Nanobody variants against a bacterial acyl-CoA hydrolase

The starting design was a 120-residue nanobody modelled against a helix and a neighbouring strand of a bacterial acyl-CoA hydrolase. All structures and outcomes here were computed rather than measured.

Target sequence: MARPSDANIYGDVFGGWIMSHVDIAASLVAARRANGRVVTVAVNSFVFKQPVFVGDLLSFYADVVRTGRTSMTIDVEVFAQRMHAPNNVVRVTEASLTFVATGDDRRPRPIPPL

Starting nanobody: QVQLVESGGGLVQPGGSLRLSCAASGFTFSDSWMTWVRQAPGKGPEWIAVIVNDVVIFRTDSTKGRFTISRDNAKNTLYLQMTSLKPEDTALYYCAKEKDNTFLNGLDYRGPGTQVTVSS

Modelled complex:
Amino acid sequence: MARPSDANIYGDVFGGWIMSHVDIAASLVAARRANGRVVTVAVNSFVFKQPVFVGDLLSFYADVVRTGRTSMTIDVEVFAQRMHAPNNVVRVTEASLTFVATGDDRRPRPIPPL
Amino acid sequence: QVQLVESGGGLVQPGGSLRLSCAASGFTFSDSWMTWVRQAPGKGPEWIAVIVNDVVIFRTDSTKGRFTISRDNAKNTLYLQMTSLKPEDTALYYCAKEKDNTFLNGLDYRGPGTQVTVSS
């Protein structure tokens, strides 16, 4: 749920807050696919489709759409359930991010097979 | 001693709904990243959703828009609300605690699971 401290005086949630939480969601999916440490290497695209308001309950849908030897591309969709109209669920954000699997030495490592 | 105990599974017709519960004890529940995982017969485990602080993270898959994860920190209970259930949702559903509140170290603890069977 987005809080008042995450928004401007009109109740619009800052894009940076949304972007940070998209990165968290994508990194979870990437880390699970890589069975280990990952690092964000690119934000390929980030599209704000609708405003996010204080009180919105946000759900993040993330998926691995491409895997290279050490890299992964993750697509993320963000949906908002409006606080004052709970049946009104809208897509607010779409994004694509690239991660690299890293080892304990922080160097790229191969992604394990499925 | 960490314990996770799932309940609320059962047999349901396609289109039906179920609410799964996961009772947690032996750790600071409110600070923990929690997940729901399912495992269908003959398949590997498939994570469904993770709750991280104030946000819920789902995989993009056939459950999109049909499942809701929530927590009640006062009751140390994690929930999975499932709607519009389909036969392919048939699986053992279990909750799990993320190790060290990171994505890096896998899951610390998991419960024994509750069976969900969706059949006509």

Residues are numbered sequentially along each chain, not by an antibody scheme. The binder's CDR2 lay alongside the target strand, with binder V56, F58 and framework T60 making backbone hydrogen bonds to target F60 and A62. Binder W47, V50, I57 and F103 gathered around target L28 on the helix. In CDR3, E98 formed a salt bridge with target R32, and L104 rested against target G36 and R37. Each trial mutated the parent, meaning the best binder design up to that point.

Trial 1. By the model's reckoning, the V50L variant was a weaker binder than the parent. Binder V50, in CDR2, had touched target L28. The variant could not be placed reliably, so crowding by the longer leucine was only a possible explanation.

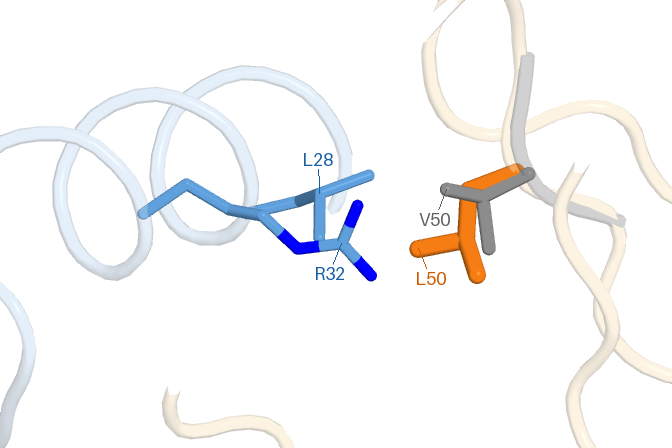
V50L laid onto the parent's pose near target L28 and R32, with the old side chain gray, the new one orange and target residues blue. In every panel, a dashed line is a polar contact in that particular model; the text follows the consensus of the predictions, so the two can differ.

Trial 2. Taken together, V50D/I57F appeared to disfavor predicted binding. Binder V50 had met target L28, and binder I57 had met target A25 and L28. No dependable pose emerged. Either a charge or a bulky ring could have suited this nonpolar patch poorly.

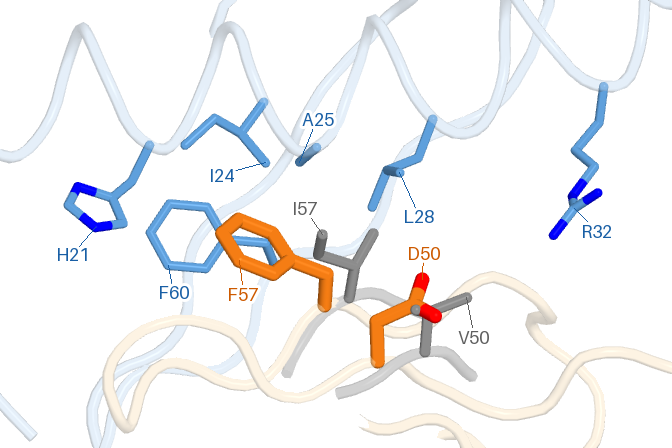
V50D/I57F with target H21, I24, A25, L28, R32 and F60.

Trial 3. For V56W, the predicted outcome was a loss of affinity. Binder V56 had hydrogen-bonded to target F60 through the backbone. The large indole may have disturbed that strand pairing, although the variant's placement was too uncertain to tell.

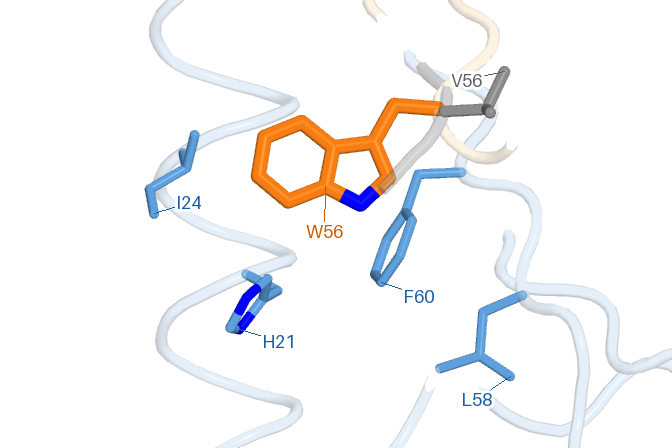
V56W with target H21, I24, L58 and F60.

Trial 4. The model rated R59Y a weaker binder than the parent. Binder R59, in CDR2, had only grazed target Y61 and A62, and the variant had no trustworthy pose. The contacts did not explain the loss.

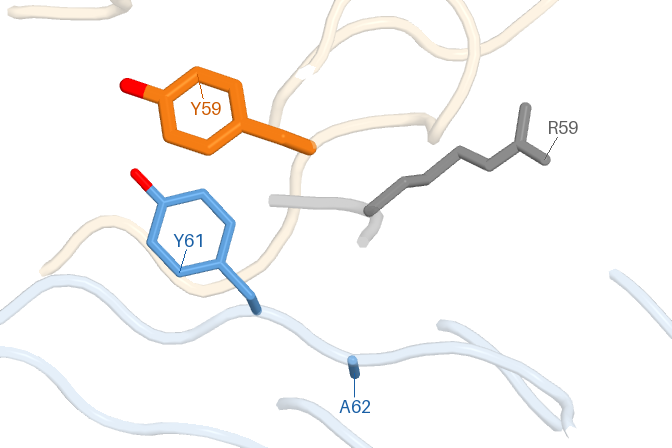
R59Y with target Y61 and A62.

Trial 5. On its own, L104H appeared to favor predicted binding strongly. Binder L104 had lain against target G36 and R37, whereas histidine met target A31 and G36, where the helix gives way to a loop. Binder F103 gained packing and a backbone hydrogen bond with target R32. Binder W33 reached target L28 as binder W47 and V50 left it, and binder T60 lost its backbone bond to target A62. The flat, polar ring may have let the whole interface settle differently. L104H was carried forward.

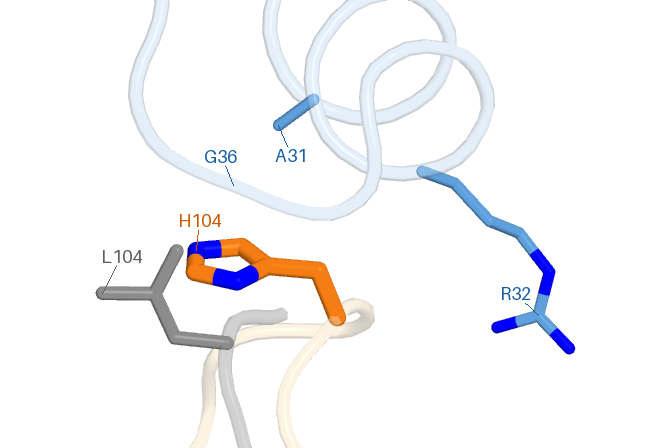
L104H with target A31, R32 and G36, the old binder laid onto the new pose.

Trial 6. For V52D/F103W, the prediction was a large loss of affinity. Binder V52 had only brushed target L28, while binder F103 had engaged both target L28 and R32. The variant could not be docked with confidence. A carboxylate near the leucine or an oversized ring could have been responsible, but their effects were not separated.

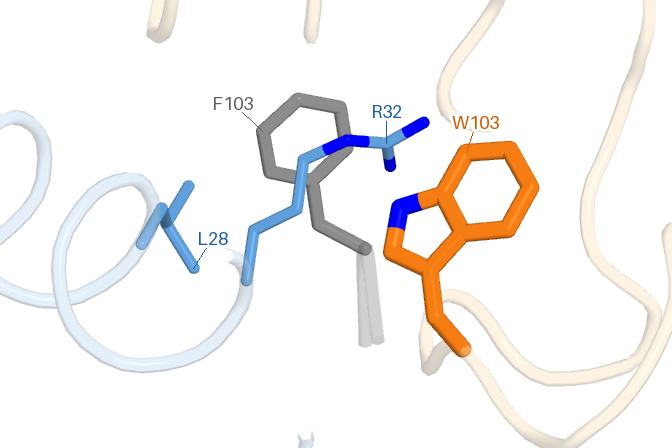
F103W laid onto the parent's pose, with target L28 and R32.

Trial 7. As modelled, V55I/F58L bound more weakly than the parent. Binder I55 kept the valine's contacts with target H21 and F60. Binder L58 kept the backbone bonds and the contact with target Y61 but no longer reached target S59. Binder T60 gained contact with target Y61 and a hydrogen bond to target D63. These mixed changes did not clearly explain the loss or assign it to either mutation.

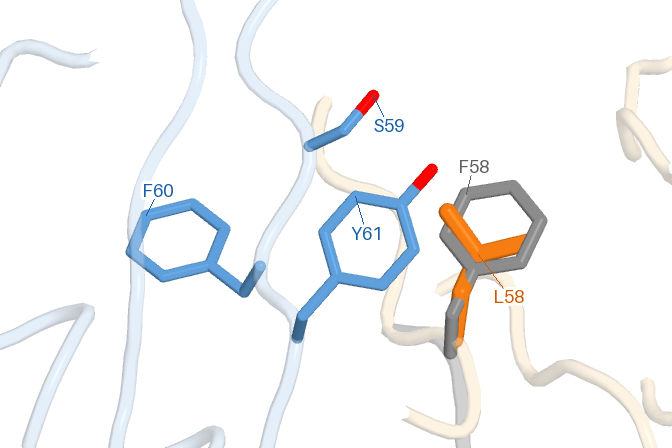
F58L with target S59, F60 and Y61.

Trial 8. Taken alone, L107Y appeared to favor binding in the model. Binder L107, in CDR3, had made no consistent contact, whereas tyrosine hydrogen-bonded to target R32. Its longer reach and hydroxyl probably gave an extra partner to an arginine already held by binder E98 and F103. L107Y joined L104H in the parent.

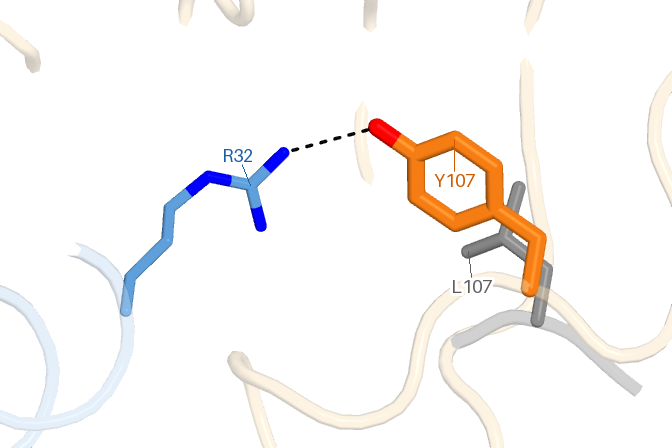
L107Y with target R32.

Trial 9. For D54F/F58N, the computed outcome was a large drop in affinity. Binder position 54 traded a salt bridge with target R3 for packing against target M1 and R3 and a backbone bond to M1. Binder N58 still met target F60 and Y61 but lost the contact with target S59 and the backbone bond to target A62. Binder W47 and V50 also replaced W33 at target L28. Looser strand pairing may have contributed, though neither mutation was isolated.

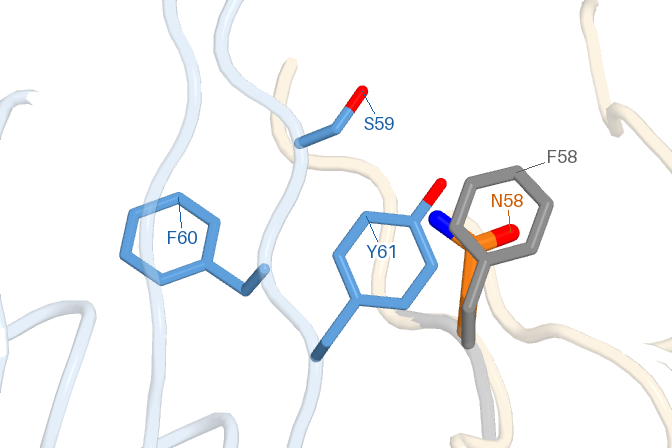
F58N with target S59, F60 and Y61.

Trial 10. By the model's estimate, V56I was a far weaker binder than the parent. Binder V56 had paired with the backbone of target F60, and the variant gave no reliable pose. The contacts did not explain so large an effect from one added methylene group.

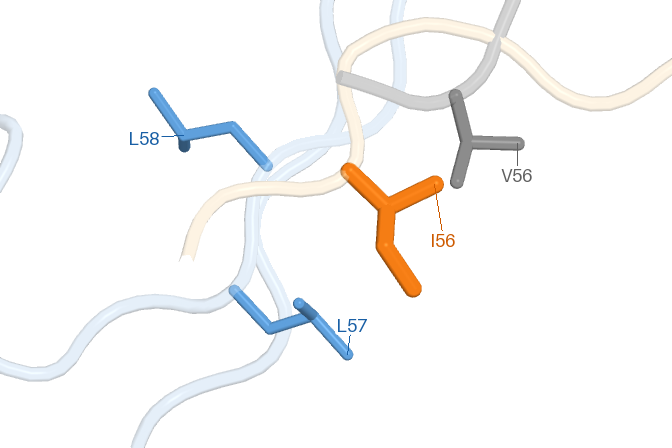
V56I with target L57 and L58.

Trial 11. By itself, F58I appeared to disfavor predicted binding strongly. Binder F58 had lain against target S59 and Y61 while its backbone bonded to target F60 and A62. The variant's position was unresolved. With the neighbouring residues unchanged, losing the ring may have unsettled the paired strands.

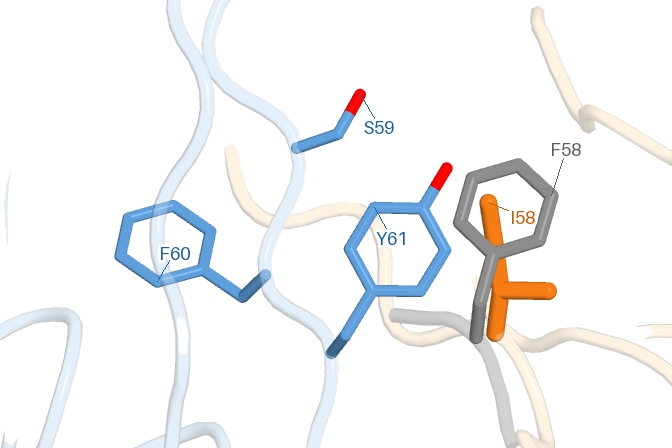
F58I with target S59, F60 and Y61.

Trial 12. For V56P/F58I, the predicted outcome was a gain of affinity. Binder P56 kept the backbone bond to target F60, which proline can accept through its carbonyl, and added contact with target S59. Binder I58 gave up target S59 but retained target Y61 and the backbone bonds. Salt bridges from binder D54 to target R3 and from binder K64 to target E77 were lost. Since F58I alone had fared badly in the same parent, proline made the difference in this pair, perhaps by stiffening the strand and taking over the serine contact. Both mutations were carried forward.

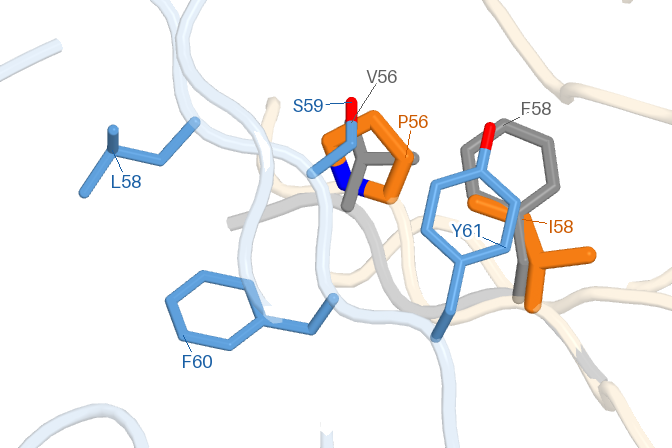
V56P/F58I with target L58, S59, F60 and Y61.

Trial 13. The model judged H104T a far weaker binder than the parent. Binder H104 had contacted target A31, N35 and G36, and threonine kept A31 and N35 but lost G36. A new backbone hydrogen bond from binder F67 to target Y61 did not compensate. With both leucine and threonine ranked below histidine, the ring's shape and polarity seemed to matter here.

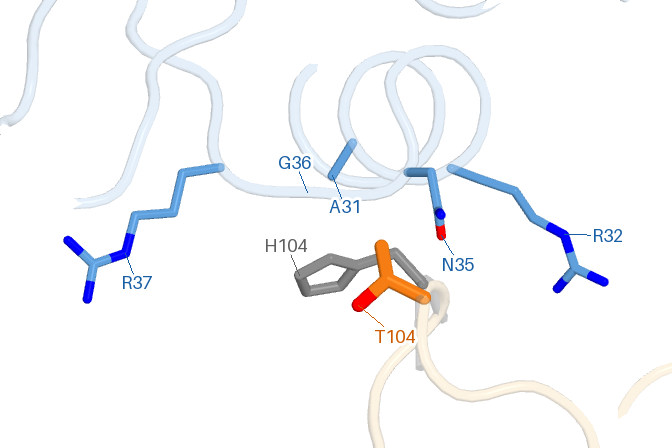
H104T with target A31, R32, N35, G36 and R37.

Trial 14. In isolation, P56T appeared to disfavor modelled binding sharply. Binder T56 kept the backbone bond to target F60 and replaced proline's packing against target S59 with a hydrogen bond. Elsewhere, binder I57 gained target L28 and binder H104 lost target A31. The result suggested that proline's rigid ring was worth more than an added polar bond.

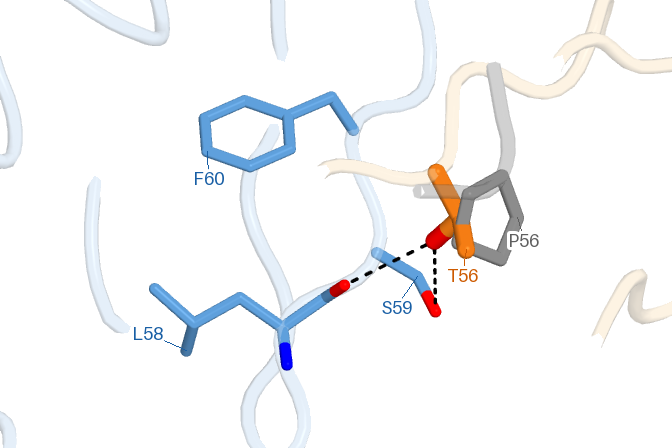
P56T with target L58, S59 and F60.

Trial 15. For P56D/I58L, the prediction was a steep loss of affinity. Binder P56 and I58 had held the target strand from S59 to A62, and the variant found no convincing pose. Removing proline was a plausible cause, given trial 14, but the aspartate's charge or the leucine's shape could also have contributed.

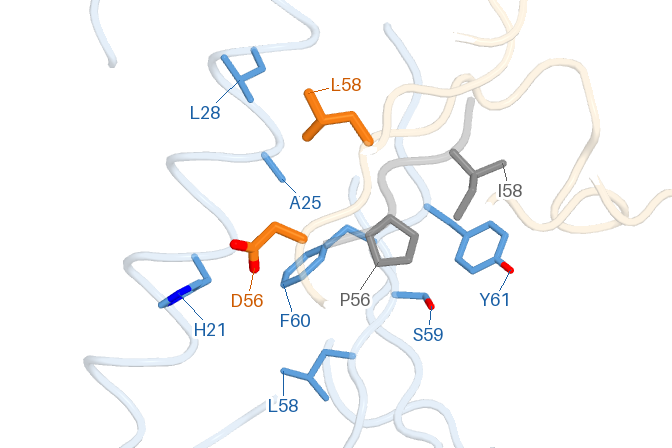
P56D/I58L laid onto the parent's pose, with target H21, A25, L28 and L58 through Y61.

Trial 16. In the model, R59L bound far more weakly than the parent. Binder R59 had made only glancing contact with target A62, and the variant could not be positioned reliably. As with R59Y, direct contacts gave no explanation, though the arginine may have supported the binder's own conformation.

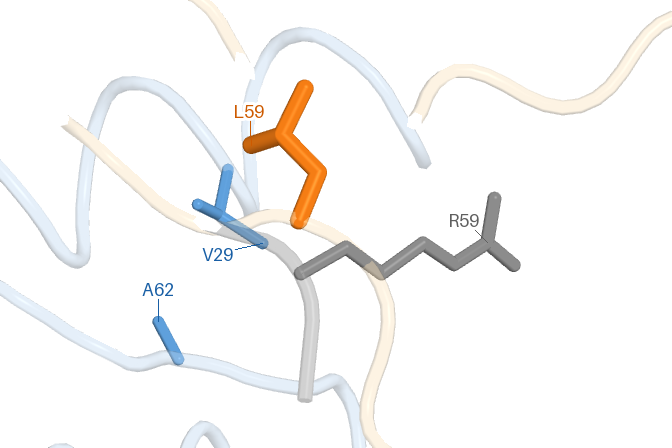
R59L laid onto the parent's pose, with target V29 and A62.

Trial 17. Taken on its own, I57P appeared to disfavor predicted binding heavily. Binder I57 had rested against target A25, and the variant's placement was uncertain. A proline directly after binder P56 would shorten the reach toward the helix and remove a backbone NH, and it may have distorted the strand.

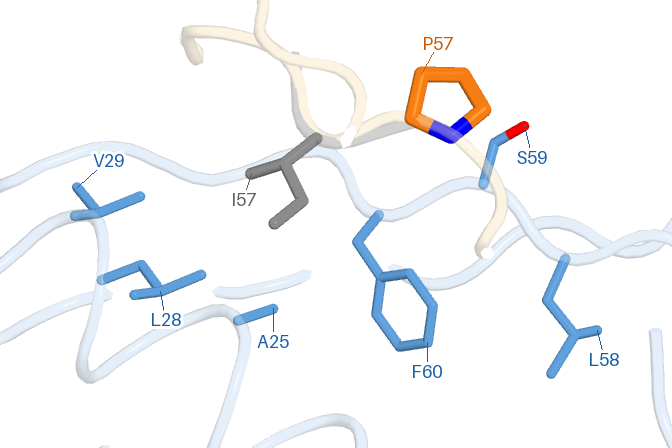
I57P laid onto the parent's pose, with target A25, L28, V29 and L58 through F60.

The best design was that of trial 12, carrying V56P/F58I/L104H/L107Y. It ranked far above the start, and its interface was predicted with confidence.

Final nanobody: QVQLVESGGGLVQPGGSLRLSCAASGFTFSDSWMTWVRQAPGKGPEWIAVIVNDVPIIRTDSTKGRFTISRDNAKNTLYLQMTSLKPEDTALYYCAKEKDNTFHNGYDYRGPGTQVTVSS

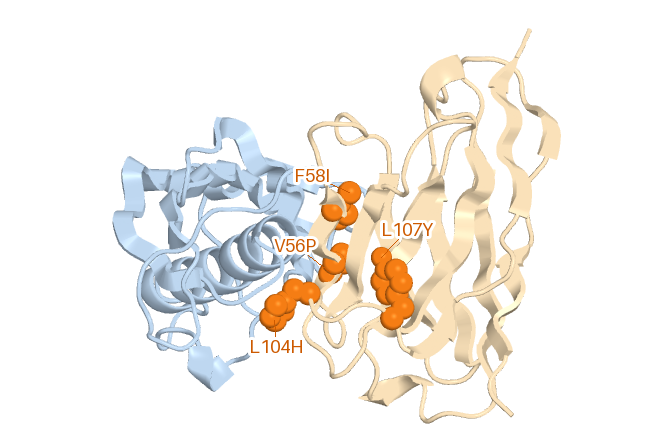
The final complex, with the target pale blue, the binder pale orange and the side chains changed by V56P/F58I/L104H/L107Y as orange spheres.

Against this target, the predictions favored a binder that paired its backbone with target F60 and A62 through binder positions 56, 58 and 60. Proline at 56 with isoleucine at 58 was the best combination tried, while with valine at 56, phenylalanine was preferred at 58. The target helix was covered by nonpolar side chains, with binder I57 on target A25, binder W33 and F103 on target L28, and binder W47 on target V29. Target R32 was best served by an acid and surrounding aromatics, namely binder E98, W47, F103 and a hydrogen-bonding tyrosine at 107. Histidine at binder 104 suited the end of the helix and the adjoining loop.

The predictions argued against tryptophan, isoleucine or threonine at binder 56, leucine at 50, proline at 57 and threonine at 104. They also favored keeping binder R59, despite its marginal contact. Variants that put aspartate at binder 50, 52 or 56 all ranked lower, though each carried a second mutation. Mutations along the paired strand were best judged in combination, since the same isoleucine at 58 accompanied a large predicted loss with valine at 56 and a gain with proline.